# Nanobody replacements at the surface of an MntA antitoxin

The surface this nanobody covers has two parts: a helix with exposed aromatic and aliphatic side chains, and a neighboring patch of aspartates on loops and a strand. It belongs to a Lysinibacillus MntA family adenylyltransferase, the antitoxin of a type VII toxin-antitoxin system.

Target sequence: MQRNWQKVVVEKLATAVKPAFVIVFGYYARGSAREDSDLDIAYFADKPLSSYERFLLAGEIAQACNVDIDLVDMKTVDTVFAAQIFSSGMVIDR

Starting nanobody: QVQLVESGGGLVQAGGSLRLSCAASGSISGFRYMGWYRQAPGKQRELVAAIKSNGETVYADSVKGRFTLSRDNAKNTVYLQMNSLKPEDTAVYYCNVRLREDYWGQGTQVTVSS

Predicted starting complex, target first:
Amino acid sequence: MQRNWQKVVVEKLATAVKPAFVIVFGYYARGSAREDSDLDIAYFADKPLSSYERFLLAGEIAQACNVDIDLVDMKTVDTVFAAQIFSSGMVIDR
Amino acid sequence: QVQLVESGGGLVQAGGSLRLSCAASGSISGFRYMGWYRQAPGKQRELVAAIKSNGETVYADSVKGRFTLSRDNAKNTVYLQMNSLKPEDTAVYYCNVRLREDYWGQGTQVTVSS
């Protein structure tokens, strides 16, 4: 995985959607990530992306970071999932 | 190393159907994304459809409702059912799988005649 992956994630998202915040969740936020673990990223932004556009953006970030990316738009998640992301996630951009 | 075996391309009349298959194998089992891209002469390669390991699918607007992507996890195989084919669907179709990086098949030609 790219050593500066947090900076890369933040920069790519800033260019694409200018998010209000970015949260790492899942195994990377818990400190239990392995070499083959996905990097789970949630963002909140006013600019909408379709699922198709978000998939392409996730692929772009994955190439840049050399890691599998799961990219989640906070506007599309239900309350339970949102609560899990907020309670266990690590904010990497505000 | 990842090996991709594509099949199912060919020549078909407009309104017809084709089913593409792509089997992935190698030292890496399980892929986060599997799917299909296509490239028509003089155009950039574009995403047609992809499926995540959790079953989430995405489709290009131009194929939505006509193409169906499915995945057989036991065989590490993805299928693209292409119905109501149009001449505009003519392209080389490339199987794509992603782990840390993209892996590509050699491509299979799909030609839709009017």
């Amino acid at each position: 995985m790219q050593r500066n992956w947090q900076k890369v994630v933040v920069e790519k998202l800033a260019t694409a959607v200018k998010p209000a915040f970015v949260i790492v969740f899942g195994y990377y936020a818990r400190g239990s990530a392995r070499e083959d673990s996905d990097l789970d990223i949630a963002y909140f932004a006013d600019k909408p992306l379709s699922s198709y556009e978000r998939f392409l953006l996730a692929g772009e970030i994955a190439q840049a970071c050399n890691v599998d990316i799961d990219l989640v738009d906070m506007k599309t998640v239900d309350t339970v999932f949102a609560a899990q992301i907020f309670s266990s996630g690590m904010v990497i951009d505000r | 190393q990842v090996q991709l075996v594509e099949s199912g391309g060919g020549l078909v009349q407009a309104g017809g159907s084709l089913r593409l298959s792509c089997a992935a194998s190698g030292s890496i089992s399980g892929f986060r994304y599997m799917g299909w891209y296509r490239q028509a002469p003089g155009k950039q390669r574009e995403l047609v459809a992809a499926i995540k390991s959790n079953g989430e699918t995405v489709y290009a607007d131009s194929v939505k409702g006509r193409f169906t992507l499915s995945r057989d996890n036991a065989k590490n195989t993805v299928y693209l059912q292409m119905n109501s084919l149009k001449p505009e669907d003519t392209a080389v179709y490339y199987c794509n799988v992603r782990l840390r990086e993209d892996y590509w098949g050699q491509g299979t030609q799909v030609t839709v005649s009017s």

Every structure and binding outcome here is computed, and nothing is measured. Numbering is sequential along each chain and follows no antibody scheme.

At the start, binder Y33, L47, A50 and V58 surround target F55, while binder L47 and A60 rest against target Y52. Binder R32 and K52 form salt bridges with target D38 and D70, respectively. Each mutant is compared with the parent sequence, meaning the best design so far.

## Y33V, A50V and R100S

For this mutant, the predicted outcome is a large loss of affinity. In the parent sequence, binder Y33 and A50 touch target F55, and binder R100 touches target N66. The mutant has no reliable placement, so disturbed packing around F55 is only a possible cause.

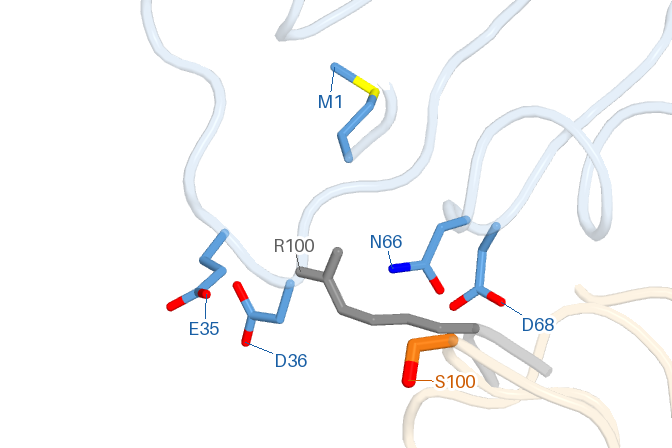
R100S overlaid on the parent pose near target D36, N66 and D68, with the old side chain gray, the new one orange and target residues blue. These views use one predicted model apiece and draw its polar contacts as dashes; some don't hold up in repeat predictions, and the text doesn't count them.

## R32H, Y59K and L99T

Taken together, these replacements are predicted to bind far less tightly, and the model cannot settle on a pose. Binder Y59 and L99 only graze the target, whereas R32 pairs with target D38. A shorter, mostly neutral histidine probably serves that pairing poorly.

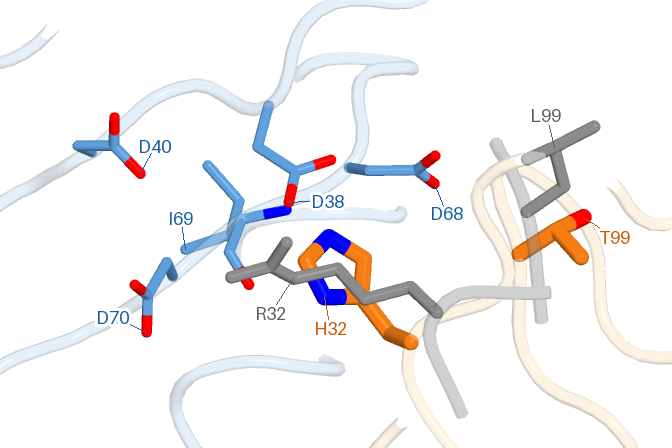
R32H and L99T beside target D38, D68 and D70.

## R32K and D102A

With this pair, the binder is predicted to hold the target more tightly, and both are carried forward. Binder K32 keeps arginine's contacts with target D38 and D68 and adds a hydrogen bond to the backbone of target D36. Binder position 102 has little contact before or after, making lysine the likelier contributor.

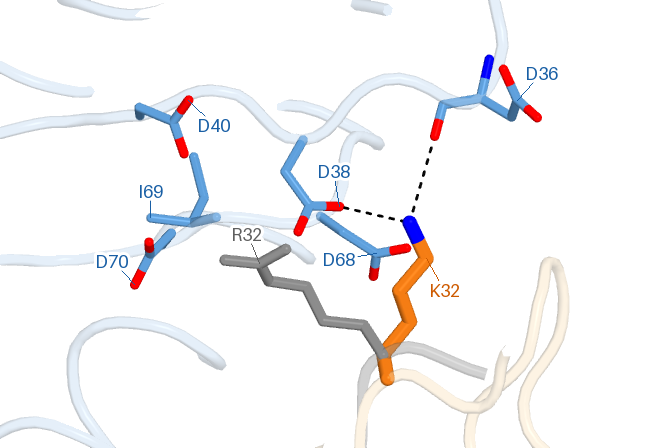
R32K among target D36, D38, D68 and D70.

## V58Y and R100S

The computed outcome here is a large drop in affinity, with no dependable pose. Binder V58 lies against target S51, Y52 and F55, where tyrosine may be too bulky. Serine also cannot supply the salt bridge that binder R100 now makes with target D36.

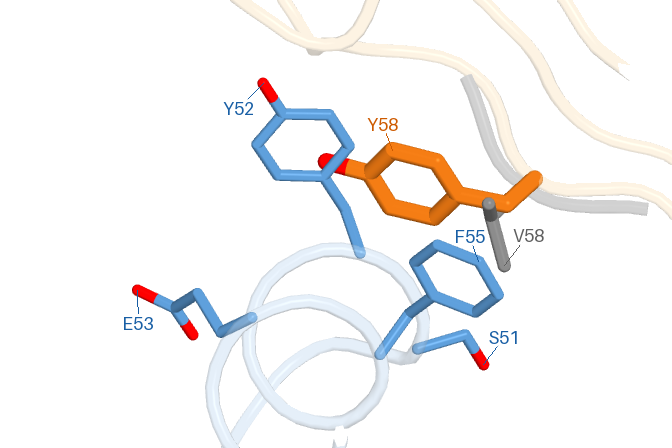
V58Y overlaid on the parent pose beside target S51, Y52 and F55.

## S29A and V58A

This mutant is expected to bind more tightly than the parent sequence, and takes its place. Binder A58 still meets target S51 and Y52 but lets go of F55, while binder E56 gains a hydrogen bond to target S51. The smaller side chain may let CDR2 settle better on the helix. Binder position 29 makes no lasting contact either way.

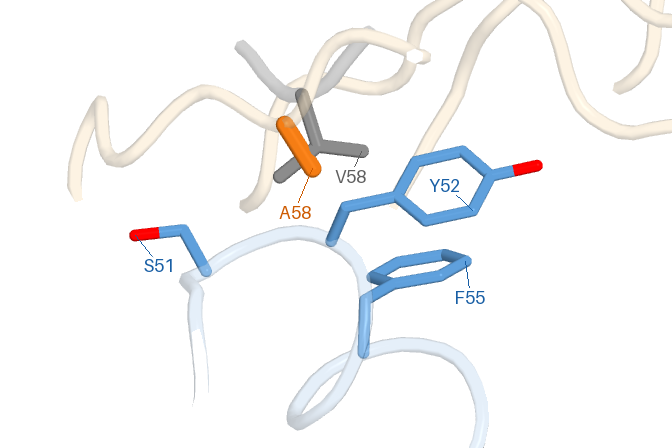
V58A beside target S51, Y52 and F55.

## K52L, R98H and A102D

On this binder, these replacements give tighter predicted binding, and all three are kept. Binder L52 gives up the salt bridge to target D70 but stays against F55, a natural partner for leucine. Binder H98 hydrogen-bonds and packs with target D68 in place of arginine's salt bridge, and the restored D102 makes no stable contact.

Binder K32 gains a hydrogen bond to the backbone of target I69 and, in the new parent sequence, pairs with both D38 and D70. This may offset the lost charges.

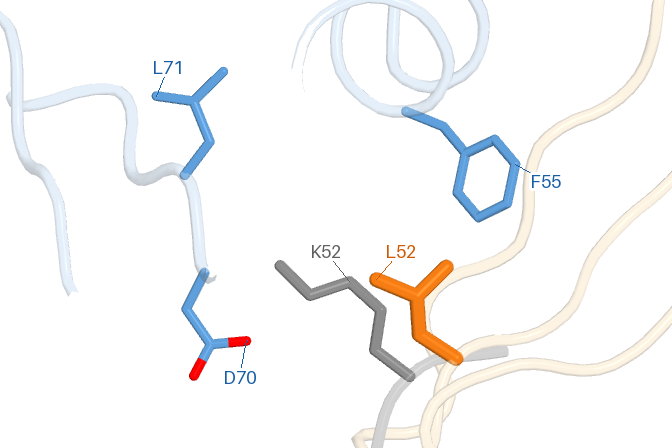
K52L near target F55, D70 and L71.

## Y33F and L52T

For this pair, the prediction is a steep loss of affinity. Both original residues touch target F55, and the mutant cannot be placed with confidence. Losing tyrosine's hydroxyl, leucine's nonpolar bulk or both could be responsible.

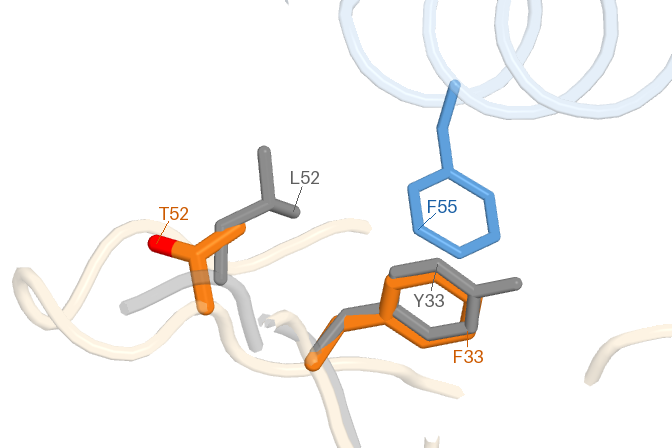
Y33F and L52T overlaid on the parent pose at target F55.

## K32H and A50L

Together, these are expected to bind much less tightly, and no convincing complex emerges. Histidine is unlikely to reproduce the salt bridges from binder K32 to target D38 and D70. Leucine may also crowd target F55 where binder A50 fits.

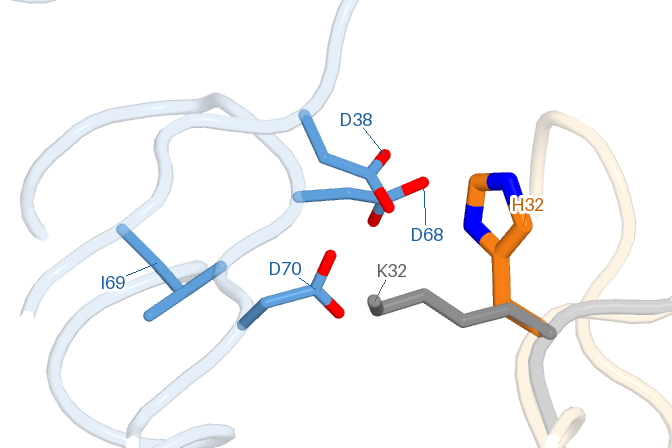
K32H overlaid on the parent pose among target D38, D68, I69 and D70.

## Y33F and L52A

With these replacements, modelled binding is far looser and the pose is unresolved. Alanine, like threonine, offers target F55 less surface than leucine does. Both of those mutants also carry Y33F, however, so the two binder positions cannot be judged separately.

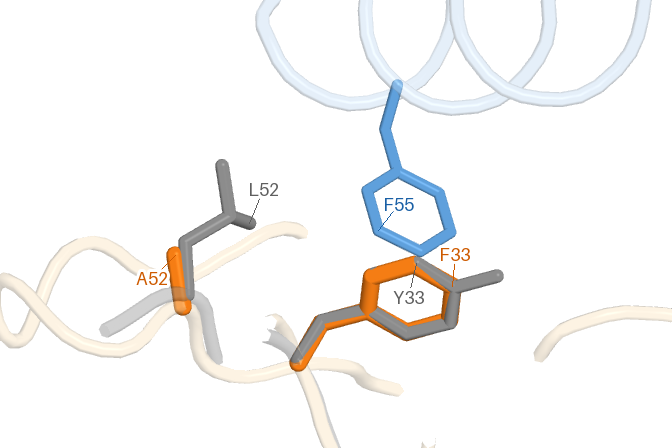
Y33F and L52A overlaid on the parent pose at target F55.

## T57S, Y59F and L99W

The predicted outcome for this mutant is a loss of affinity. Binder L99 only brushes target D68, whereas W99 lies against target F55, A58, G59, A62 and I69. Binder positions 57 and 59 remain marginal. Binder K32 loses its hydrogen bond to target I69, suggesting that the added packing comes at the expense of polar geometry nearby.

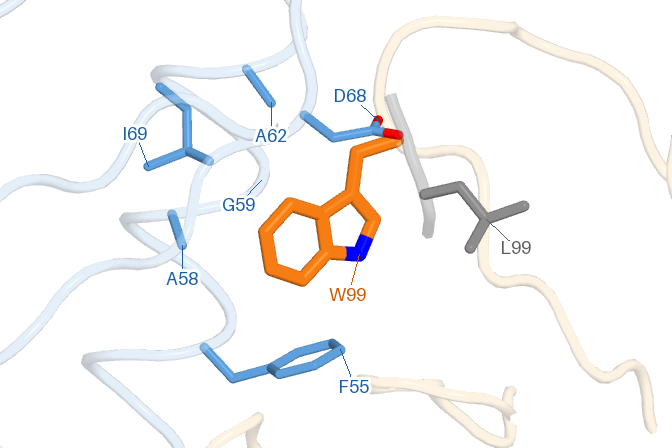
L99W, with the parent overlaid on the new pose, near target F55, A62 and I69.

## L52R, A58V and H98F

As a set, these are predicted to bind far less tightly, with no trustworthy pose. Phenylalanine cannot make the hydrogen bond from binder H98 to target D68. Arginine puts charge back beside target F55, and valine restores bulk near target S51 and Y52. Any of these may contribute.

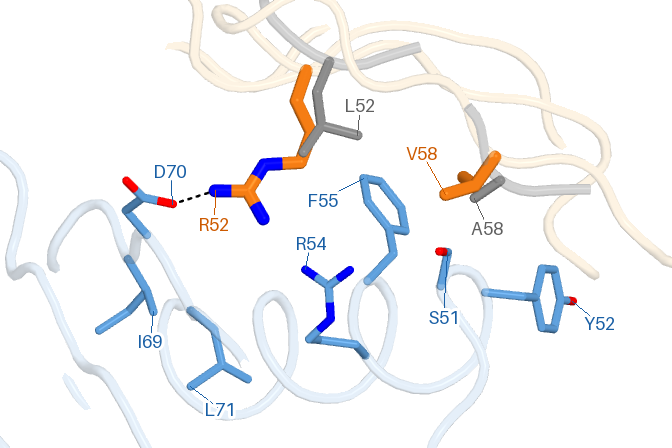
A58V and L52R near target S51, Y52, F55 and D70.

## Y33L, Y59D and R100A

Here the binder is computed to hold much more loosely, and its pose shifts. Binder L33 meets target G59 instead of F55, binder D59 still only grazes target Y52, and binder A100 has no stable contact. Binder K32 leaves target D38, D68 and I69 for A62 and Q63. Tyrosine at binder position 33 may therefore help keep the interface in register.

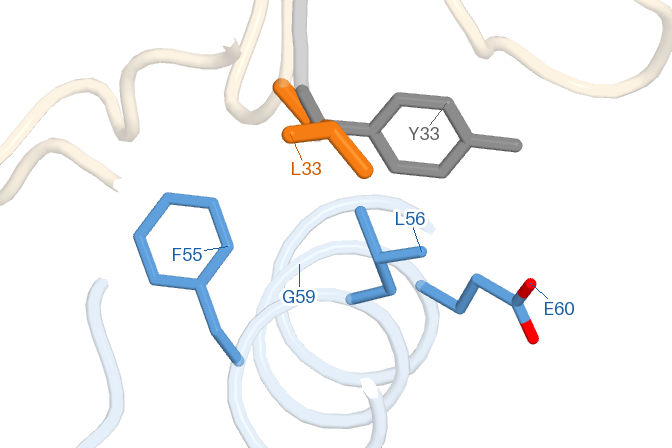
Y33L, with the parent overlaid on the new pose, beside target F55, L56 and G59.

## K32R, N54S and A58F

For this combination, a large loss of affinity is predicted, and the placement is uncertain. Binder N54 has no regular contact to lose. More plausibly, phenylalanine crowds target S51 and Y52, or arginine fits the target's aspartates less well than lysine.

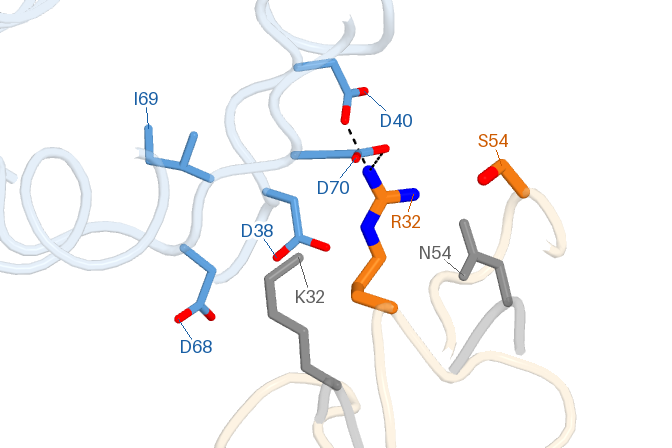
K32R and N54S with target D38, D68, I69 and D70.

## K32M, E56Q and R100Y

This mutant is expected to bind much less tightly and has no well-defined pose. Methionine removes the charge that pairs with target D38 and D70, and glutamine removes the one by which binder E56 pairs with target R54. These losses probably matter more than replacing binder R100, which now hardly reaches the target.

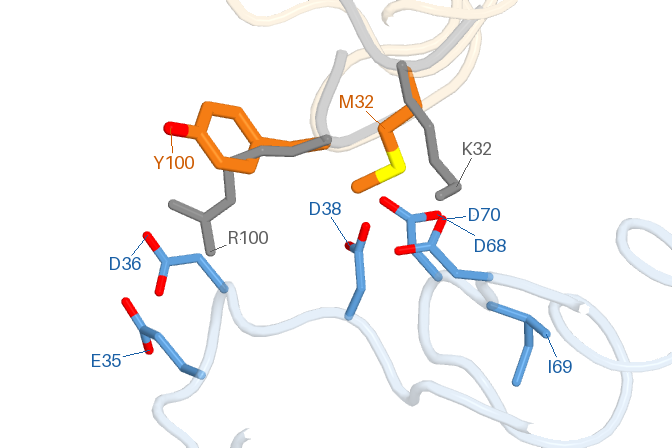
K32M and R100Y overlaid on the parent pose near target D36, D38, D68 and D70.

## K32R and T57N

With this pair, predicted binding is far looser. Binder R32 forms salt bridges with target D38 and D68 but lacks lysine's links to D70 and the I69 backbone. Binder A50 also loses touch with target F55, while binder position 57 stays peripheral. Although T57N cannot be excluded as a cause, positive charge alone seems insufficient at binder position 32.

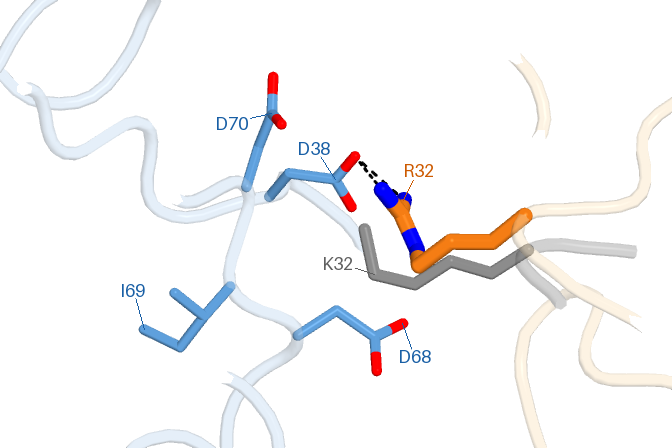
K32R among target D38, D68, I69 and D70.

## A50K and Y59F

The computed outcome is a sharp fall in affinity, without a credible pose. Binder Y59 only skims target Y52, so suspicion falls on the long, charged lysine replacing binder A50 against target F55.

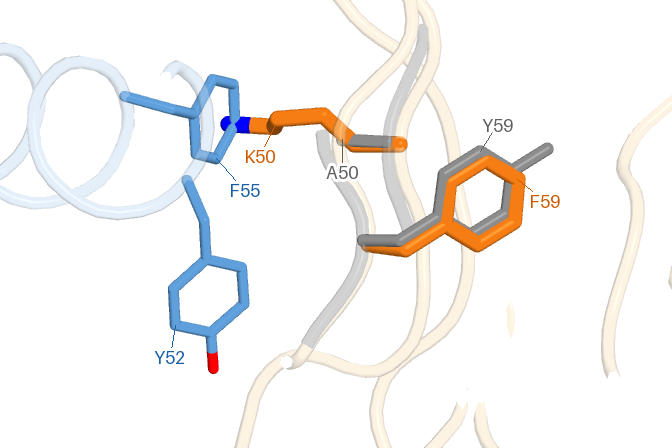
A50K and Y59F overlaid on the parent pose beside target Y52 and F55.

## A50Y and A58L

Taken together, these are predicted to bind far less tightly, and the model finds no secure placement. Binder A50 sits against target F55, and binder A58 against target S51 and Y52. Enlarging both probably holds the nanobody off the helix.

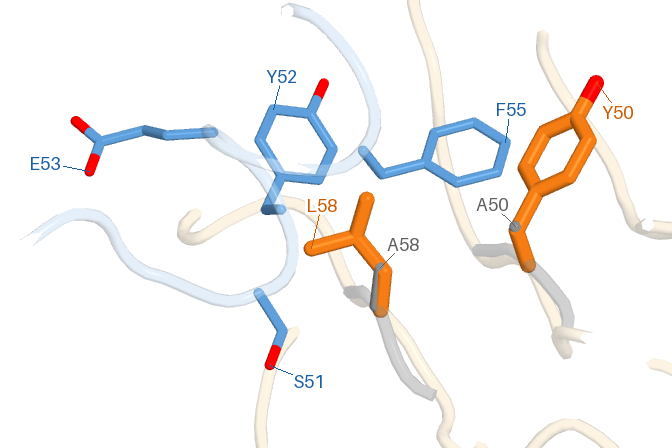
A58L and A50Y overlaid on the parent pose along target S51, Y52 and F55.

## What this target wants from a binder

The best design carries S29A, R32K, K52L, V58A and R98H. It is predicted to bind far better than the starting nanobody, with moderate confidence in the modelled interface.

Final sequence: QVQLVESGGGLVQAGGSLRLSCAASGSIAGFKYMGWYRQAPGKQRELVAAILSNGETAYADSVKGRFTLSRDNAKNTVYLQMNSLKPEDTAVYYCNVHLREDYWGQGTQVTVSS

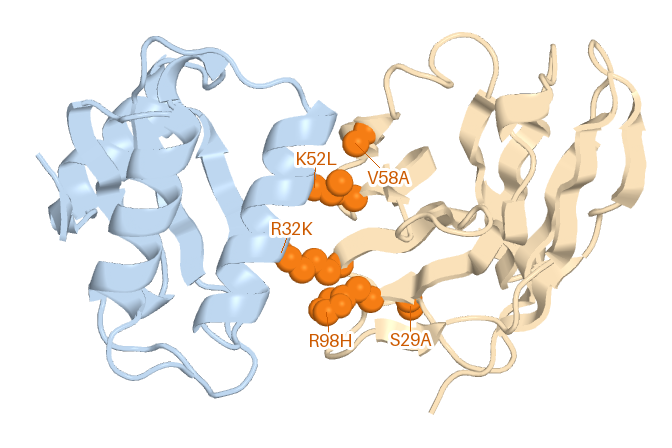
The whole final complex, with the target pale blue, the binder pale orange and side chains that differ from the start as orange spheres.

At the acidic patch, the predictions favor lysine at binder position 32, reaching target D38, D70 and the I69 backbone. A hydrogen-bonding side chain at binder position 98, here histidine, complements target D68.

At the helix, they favor binder Y33, L47, A50 and L52 around target F55, with small alanines at binder positions 58 and 60 against target Y52. The acidic binder E56 engages target S51 and R54. Binder L47 and A60 are never varied, so their importance rests on contacts alone.

The predictions argue against bulk at binder positions 50 and 58, against replacing Y33 or shortening L52, and against exchanging K32, even for arginine. Since every mutant combines replacements, these preferences are inferences from recurring patterns.